Substitutions in a minibinder against EACC1

The target is the effector-associated constant component EACC1 from Micromonosporaceae.

Target sequence: MPTTITIDSTEPEIFALADWCRRDDTLRTARIAPVSNRAAEPGAMGLLSDSLQVVSDHEALLTAVATTVGVWLGTRHRRTRIRVRHGERSVEIDTGHLKDPEKIASFITRQLDPARDADKD

Starting minibinder sequence: SLRRLFDRFYREEVRDVPDELVRRLFREYGDEVMREARRKGGGLTVRDLLRLRRRHIERNADRITDEQENRLGFLQYQFVKRYRRAAAA

Predicted complex (target, then binder):
């Protein structure tokens, strides 16, 4: 079954991240789609694309997304705040508090990996 | 060598980028990477390359748009990935 990872942010940041993800070799086979969190309002004027869906059958999708997002967040000049969702799990990242790309990627992976709960501890 | 890796990456990933300023700034980053490697007398770590990338972006932030920053930063990151693969082999 395909895996879906969703990133919530502001519309400009979502388009920047979408462009970044579409060019990344590890995500080239994934479907990258900006979407709206508020899709339930028919006839609403002006839909903001404030979320990004990354969809793939790739078993390591979470790791690939976490790494890509971590580098993107950690190297941006601008302070950036996002939420990453996988199933019922979510994590928020604010580069005012954490900027190291490897630490960001590890944090996202550990918080969102459902297999982590299956370990004996 | 680092120069050969950079020249190959540039040909494959940067040459066809439409934005001339992005291409020029990427080449400048590469020149800085090569100068730093010579100054240190050896190979650079991935962390070194990411630090140089951050400094390069900070120096140019007032003269580039967010879109240019995103594209330049992506190219620099992709070069770092290529370097990491080459170093692991």
């Amino acid at each position: 079954m395909p895996t879906t990872i969703t990133i919530d942010s502001t519309e400009p940041e979502i388009f920047a991240l979408a462009d970044w993800c579409r060019r990344d070799d590890t995500l080239r086979t994934a479907r990258i789609a900006p979407v709206s969190n508020r899709a339930a309002e028919p006839g609403a004027m002006g839909l903001l694309s404030d979320s990004l869906q990354v969809v793939s059958d790739h078993e390591a999708l979470l790791t690939a997304v976490a790494t890509t997002v971590g580098v993107w967040l950690g190297t941006r000049h601008r302070r950036t705040r996002i939420r990453v969702r996988h199933g019922e799990r979510s994590v928020e990242i604010d580069t005012g508090h954490l900027k190291d790309p490897e630490k960001i990627a590890s944090f996202i992976t550990r918080q969102l990996d459902p297999a982590r709960d299956a370990d004996k501890d | 060598s680092l120069r050969r890796l950079f020249d190959r990456f540039y040909r494959e990933e940067v040459r066809d980028v439409p934005d001339e300023l992005v291409r020029r700034l990427f080449r400048e980053y590469g020149d800085e990477v090569m100068r730093e490697a010579r100054r240190k007398g050896g190979g650079l770590t991935v962390r070194d390359l990411l630090r140089l990338r951050r400094r390069h972006i900070e120096r140019n932030a007032d003269r580039i748009t967010d879109e240019q920053e995103n594209r330049l930063g992506f190219l620099q990151y992709q070069f770092v990935k290529r370097y990491r693969r080459a170093a692991a082999a």

All structures and outcomes described here are computed predictions, and none is a laboratory measurement.

Design 1. R53H, in the binder's third helix, is predicted to strengthen binding greatly over the starting design. The arginine packs against target T75 and hydrogen-bonds to it; the histidine keeps the packing and bonds to that residue's backbone. Nearby, binder L50 settles against target P101 and binder R54 against target R76 and H77, although binder A61 leaves target H77 and binder K81 loses its salt bridge to target D24. A compact, largely uncharged ring may let this helix seat better beside a basic target loop than a long, positive side chain does. R53H is carried forward, and this design becomes the running best.

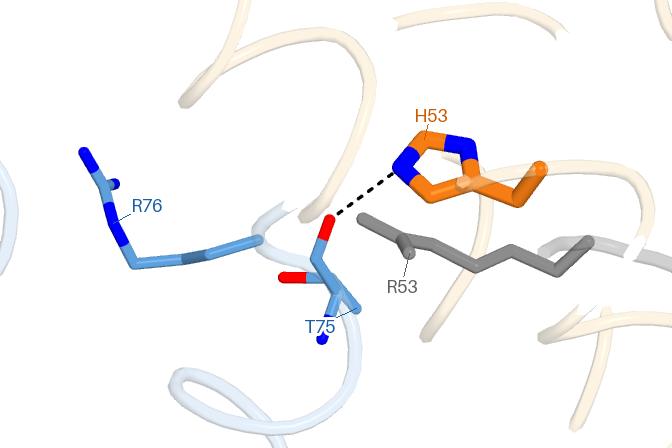
R53H beside target T75 and R76, with the old side chain in gray, the new one in orange and target residues in blue. Here and below, any dashes link polar atoms that lie close in one sampled model; some don't hold up in repeat predictions, and the text doesn't count them.

Design 2. V46T with L50Y, both in the third helix, is neutral for predicted binding. Binder V46 has no persistent contact with the target, and threonine only grazes target E102. At position 50, leucine rests on target P101, whereas the larger tyrosine also covers target V71 and T75. The added coverage may be offset by binder R47, which now lies near the similarly charged target K103. Neither substitution is retained.

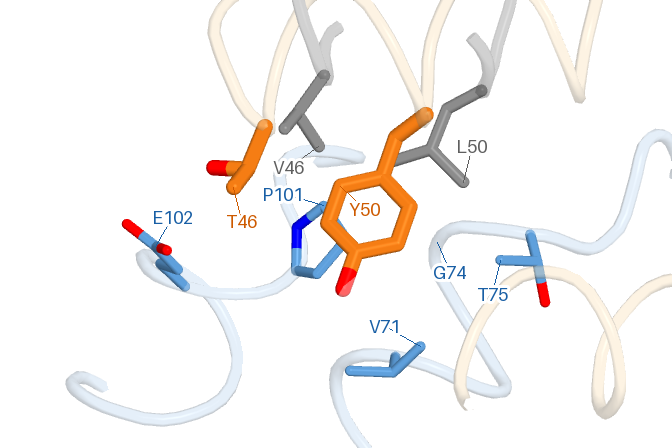
V46T and L50Y with target V71, G74, T75, P101 and E102.

Design 3. For binding to the target, L50Y alone is predicted to be inconsequential. The tyrosine again extends the contact from target P101 to V71 and T75, and binder K81 gains a salt bridge to target D25. However, binder H53 loses its hydrogen bond to the T75 backbone, and binder R54 no longer rests on target R76 and H77. The site accommodates an aromatic ring, but apparently by trading some contacts for others. The running best remains design 1.

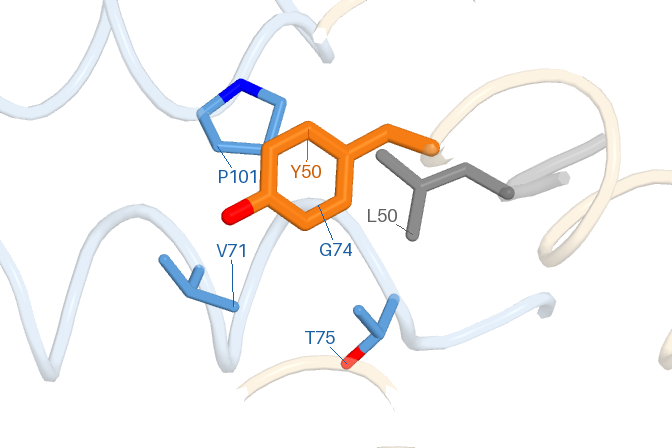
L50Y with target V71, G74, T75 and P101.

Design 4. N70W with G73Y, in the binder's fourth helix, is expected to weaken binding severely. In the running best, N70 packs against target A16 and hydrogen-bonds to the A16 backbone and to target W72, while binder G73 lightly brushes target W20 and T75. With both aromatic side chains present, the binder cannot be placed reliably on the target. Crowding where the helix approaches the target closely is a plausible cause, as is the loss of the asparagine's amide, but the pair does not show which substitution is responsible. Both are discarded.

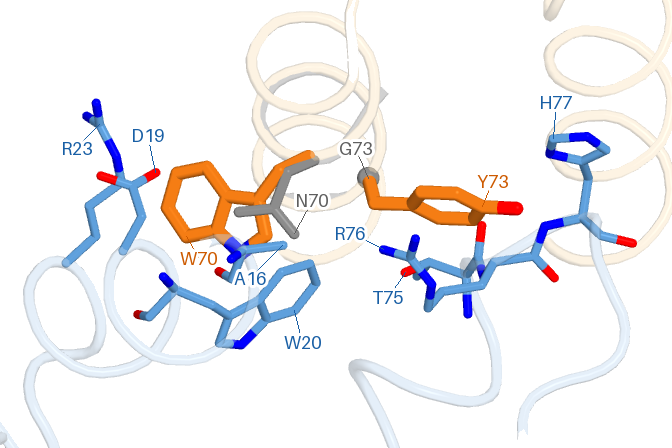
N70W and G73Y laid onto the pose of the running best, near target A16, W20, T75 and H77.

Design 5. E69D with N70D, neighbors in the fourth helix, is a large loss for predicted binding. Binder E69 hydrogen-bonds to both the backbone and side chain of target H77; the shorter aspartate keeps the backbone bond and packs against the residue. Binder D70 forms a salt bridge with target R76 but gives up the asparagine's contacts with target A16 and W72. Unlike an amide, a carboxylate cannot donate a hydrogen bond to a backbone carbonyl, which may explain this switch. Binder H53 also loses its hold on target T75. New salt bridges, including that of binder D66 with target R78, do not appear to compensate. The damage cannot be assigned to either substitution alone, and neither is kept.

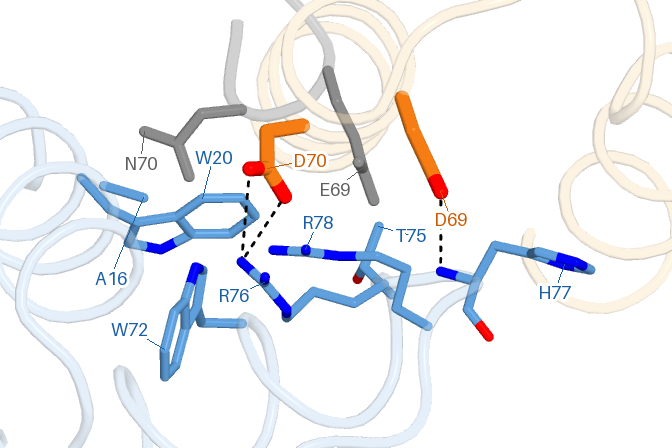
E69D and N70D with target A16, W20, W72, R76, H77 and R78.

Design 6. For binding to the target, R71D in the fourth helix is predicted to be harmful. Binder R71 packs against target R23 despite their shared positive charge. Aspartate turns that pairing into a salt bridge, but brings its own negative charge close to target D19. Binder F74 also loses contact with target D24, and binder R54 with target R76 and H77. On this surface of mixed charge, the reversal seems to exchange one repulsion for another while giving up packing. R71 is retained.

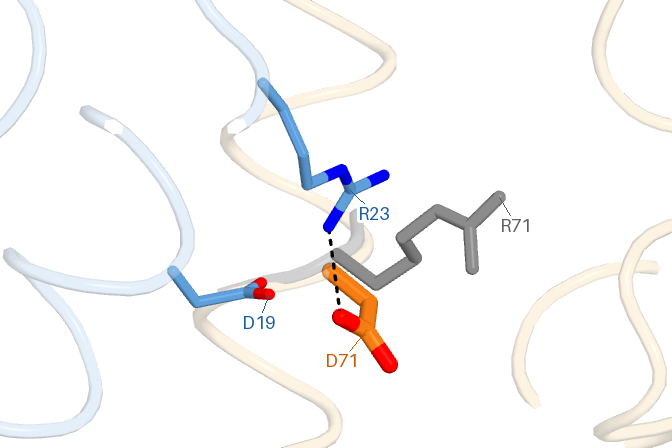
R71D with target D19 and R23.

Design 7. E69T is expected to weaken binding sharply. The binder's glutamate reaches far enough to hydrogen-bond with target H77, whereas the short, branched threonine only skims target T75 and H77. The third helix loosens as well: binder H53 and R54 lose their hydrogen bonds to the backbone of target T75 and G74, respectively. Because this substitution is tested alone, it suggests that E69 anchors the binder to the target's H77 loop. The running best is unchanged.

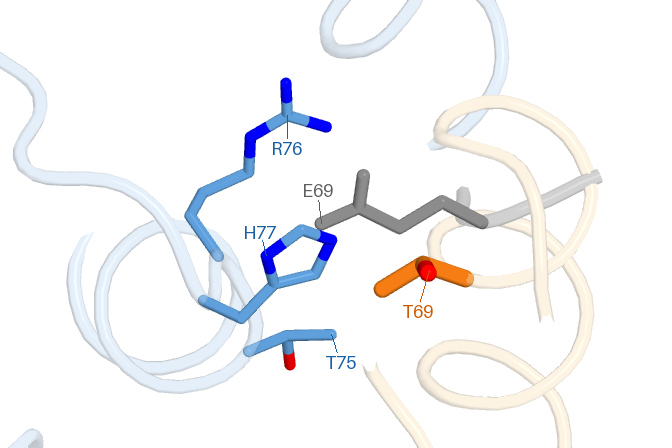
E69T with target T75, R76 and H77.

Design 8. E69K with R71F is a major loss for predicted binding. The pair replaces the binder glutamate that bonds to target H77 and the binder arginine that lies against target R23, and no dependable bound arrangement emerges. Lysine cannot accept hydrogen bonds as glutamate does, and it would add positive charge beside target R76 and R78. That reading agrees with design 7, although a contribution from the phenylalanine cannot be excluded. Neither substitution is carried forward.

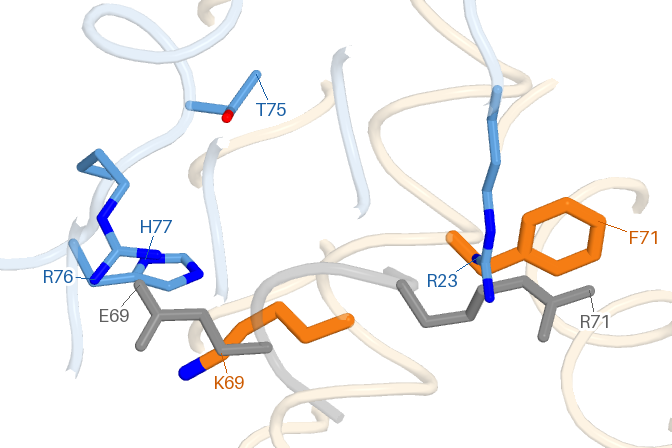
E69K and R71F with target R23, T75, R76 and H77.

Design 9. For binding to the target, N70L is predicted to be very harmful. Leucine is close to asparagine in size but cannot reproduce its hydrogen bonds to the target's A16 backbone and W72, and the modelled complex no longer has a well-defined geometry. The position therefore appears to need polar groups that satisfy these partners, and hydrophobic bulk is no replacement. This fits designs 4 and 5, which also remove the amide. N70L is discarded.

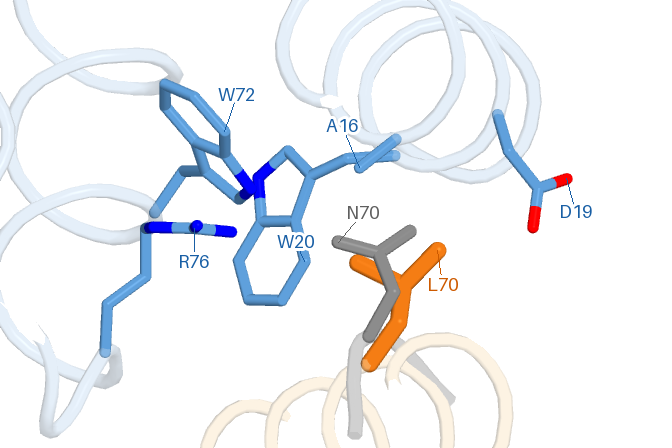
N70L with target A16, D19, W20, W72 and R76.

Design 10. I57V in the third helix, with F74Y in the fourth, is expected to leave binding essentially unchanged. Valine packs against target H77 just as isoleucine does. Binder F74 lies across target W20, R23 and D24; tyrosine keeps the W20 and R23 contacts and adds a hydrogen bond to the R23 backbone, but no longer packs on D24. Binder Y77 also loses its hydrogen bond to target D24. These conservative substitutions seem to preserve the main packing with no net benefit, so design 1 remains the running best.

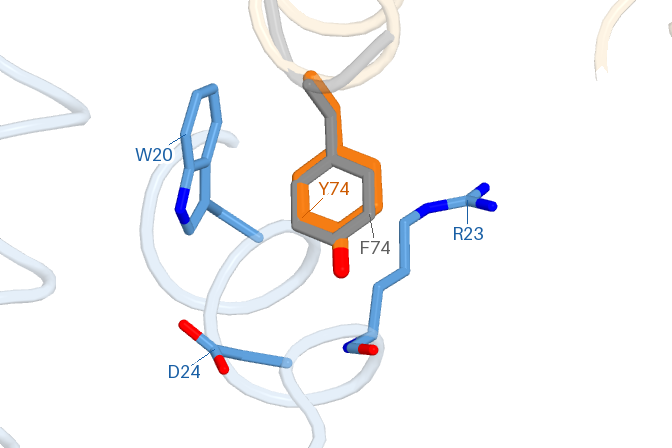
F74Y with target W20, R23 and D24.

Design 11. R47M with L50R, both in the third helix, is neutral for predicted binding. Binder R47 makes only marginal contact with target D100, and methionine finds no lasting partner. Arginine at position 50 preserves the packing on target P101 and adds a salt bridge to target E102. As in design 3, binder H53 loses its bond to the target's T75 backbone and binder R54 leaves target R76 and H77, which may cancel any gain. Neither substitution is retained.

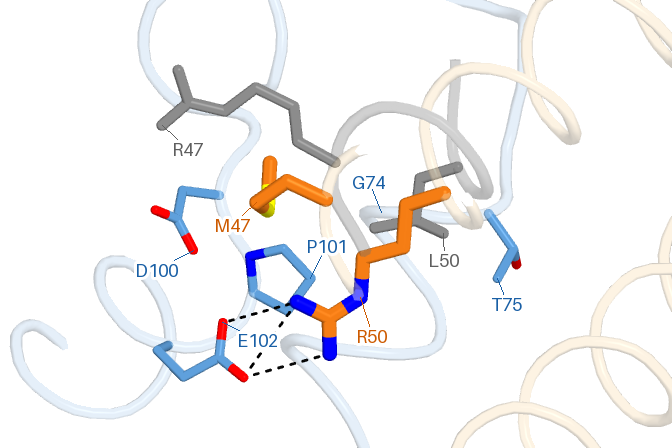
R47M and L50R with target G74, T75, D100, P101 and E102.

Design 12. For binding to the target, F74L with Y77I is predicted to be severely harmful. Both original rings project from the binder's fourth helix onto target W20. F74 also covers target R23 and D24, while Y77 packs against target V71 and hydrogen-bonds to D24. With smaller aliphatic side chains at both positions, the binder's placement becomes uncertain. Broad aromatic contact around W20 is probably important, though the individual roles of the rings are not resolved. Both substitutions are discarded.

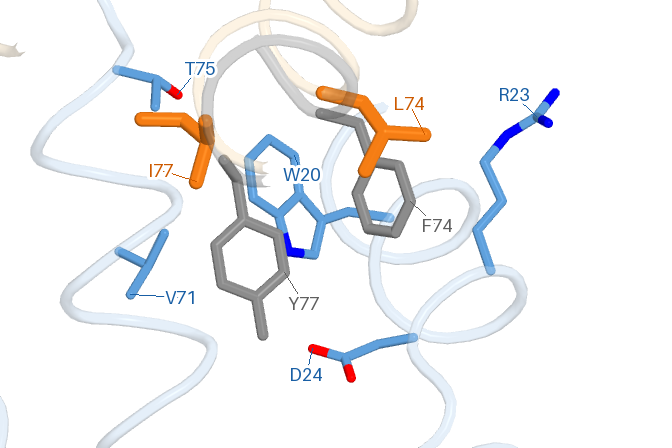
F74L and Y77I laid onto the pose of the running best, with target W20, R23, D24, V71 and T75.

Design 13. L50Y with N70Q is expected to strengthen binding. Binder Y50 again spans target V71, T75 and P101. Glutamine preserves the asparagine's packing on target A16 and its hydrogen bonds to the A16 backbone and W72, and the longer side chain also packs against target W20. Binder R54 shifts from target R76 and H77 to K99, and binder H53 loses its backbone hydrogen bond while still resting on target T75. Since L50Y alone is neutral, N70Q is the likely source of the gain, although it may depend on the tyrosine being present. Both are carried forward with R53H as the new running best.

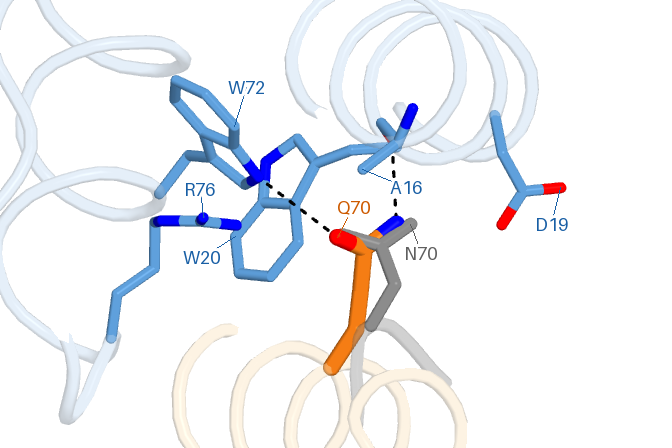
N70Q with target A16, D19, W20, W72 and R76.

Design 14. Y83L, late in the fourth helix, is neutral for predicted binding. Neither the binder's tyrosine nor the leucine that replaces it makes sustained contact with the target, so the substitution probably has little bearing on the interface. The running best remains design 13.

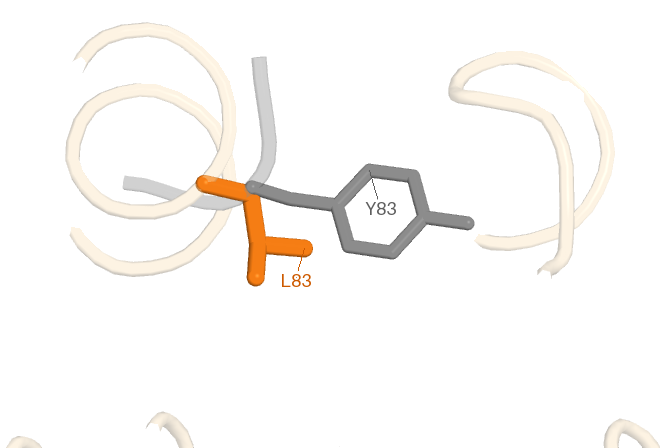
Y83L, with no target residue close enough to be drawn.

Design 15. For binding to the target, Y50F with H53I is predicted to be inconsequential. Binder F50 keeps the tyrosine's contacts with target V71 and P101 but not T75. Isoleucine at position 53 packs against target T75 as histidine does, and binder Q70 gains a hydrogen bond to target D19. In this combination, neither the tyrosine hydroxyl nor the histidine ring is essential, suggesting that these positions mainly supply packing. The pair is not retained.

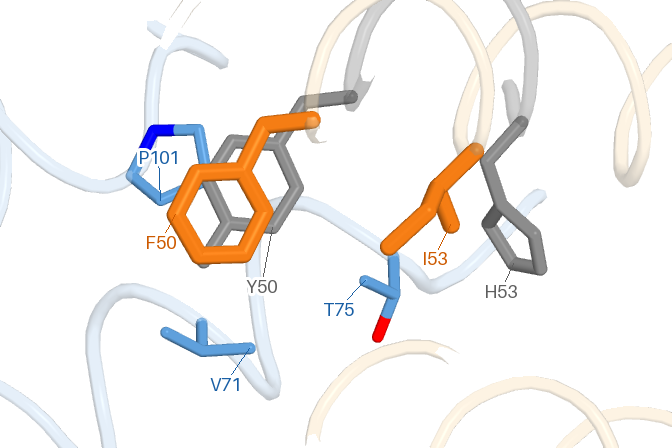
Y50F and H53I with target V71, T75 and P101.

Design 16. H53R, which restores the starting residue, is expected to weaken binding drastically. Histidine rests against target T75, whereas with arginine no consistent placement of the binder is found, even with Y50 and Q70 present. Together with designs 1 and 15, this suggests that the site prefers a compact, uncharged side chain, although the contacts do not reveal whether arginine's length or its charge is the obstacle. H53 is retained.

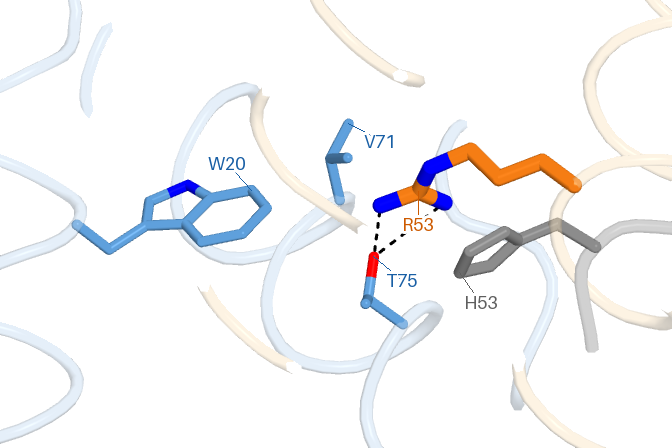
H53R with target W20, V71 and T75.

The best design overall is design 13, which carries L50Y, R53H and N70Q. Its interface is modelled with confidence, and its predicted binding is far better than that of the starting design.

Final minibinder sequence: SLRRLFDRFYREEVRDVPDELVRRLFREYGDEVMREARRKGGGLTVRDLYRLHRRHIERNADRITDEQEQRLGFLQYQFVKRYRRAAAA

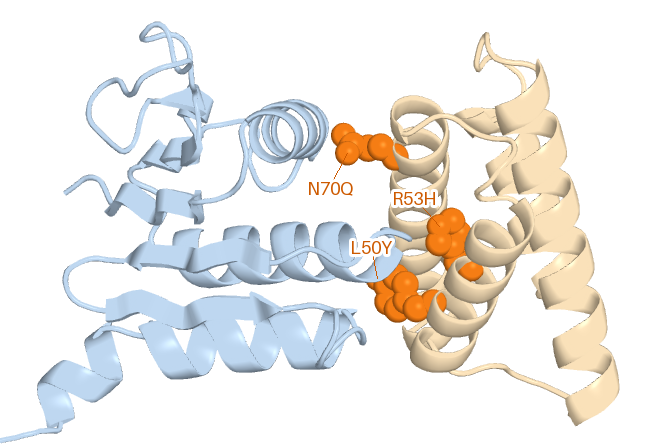
The whole final complex, with the target in pale blue, the binder in pale orange and the side chains that differ from the start as orange spheres.

The predictions favor a binder whose third and fourth helices together cover the target's surface around W20, T75 and H77. Binder position 53 is best served by a compact residue against target T75: histidine, or isoleucine as tested alongside F50, and not arginine. Position 69 favors a glutamate that reaches the backbone of target H77. Position 70 favors an amide that bonds to the target's A16 backbone and W72, with glutamine, in the presence of Y50, adding contact with W20. Aromatic rings at binder positions 74 and 77 are favored over a pair of aliphatic residues around target W20. Position 50 is more permissive, with leucine, tyrosine, phenylalanine and arginine all packing on target P101.

The predictions disfavor threonine at binder position 69, leucine at 70 and aspartate at 71, each tested alone. They also disfavor paired aromatic bulk at 70 and 73, paired aspartates at 69 and 70, and lysine at 69 with phenylalanine at 71. An added salt bridge is no assurance of better predicted binding on this target, particularly when it displaces existing packing or hydrogen bonds.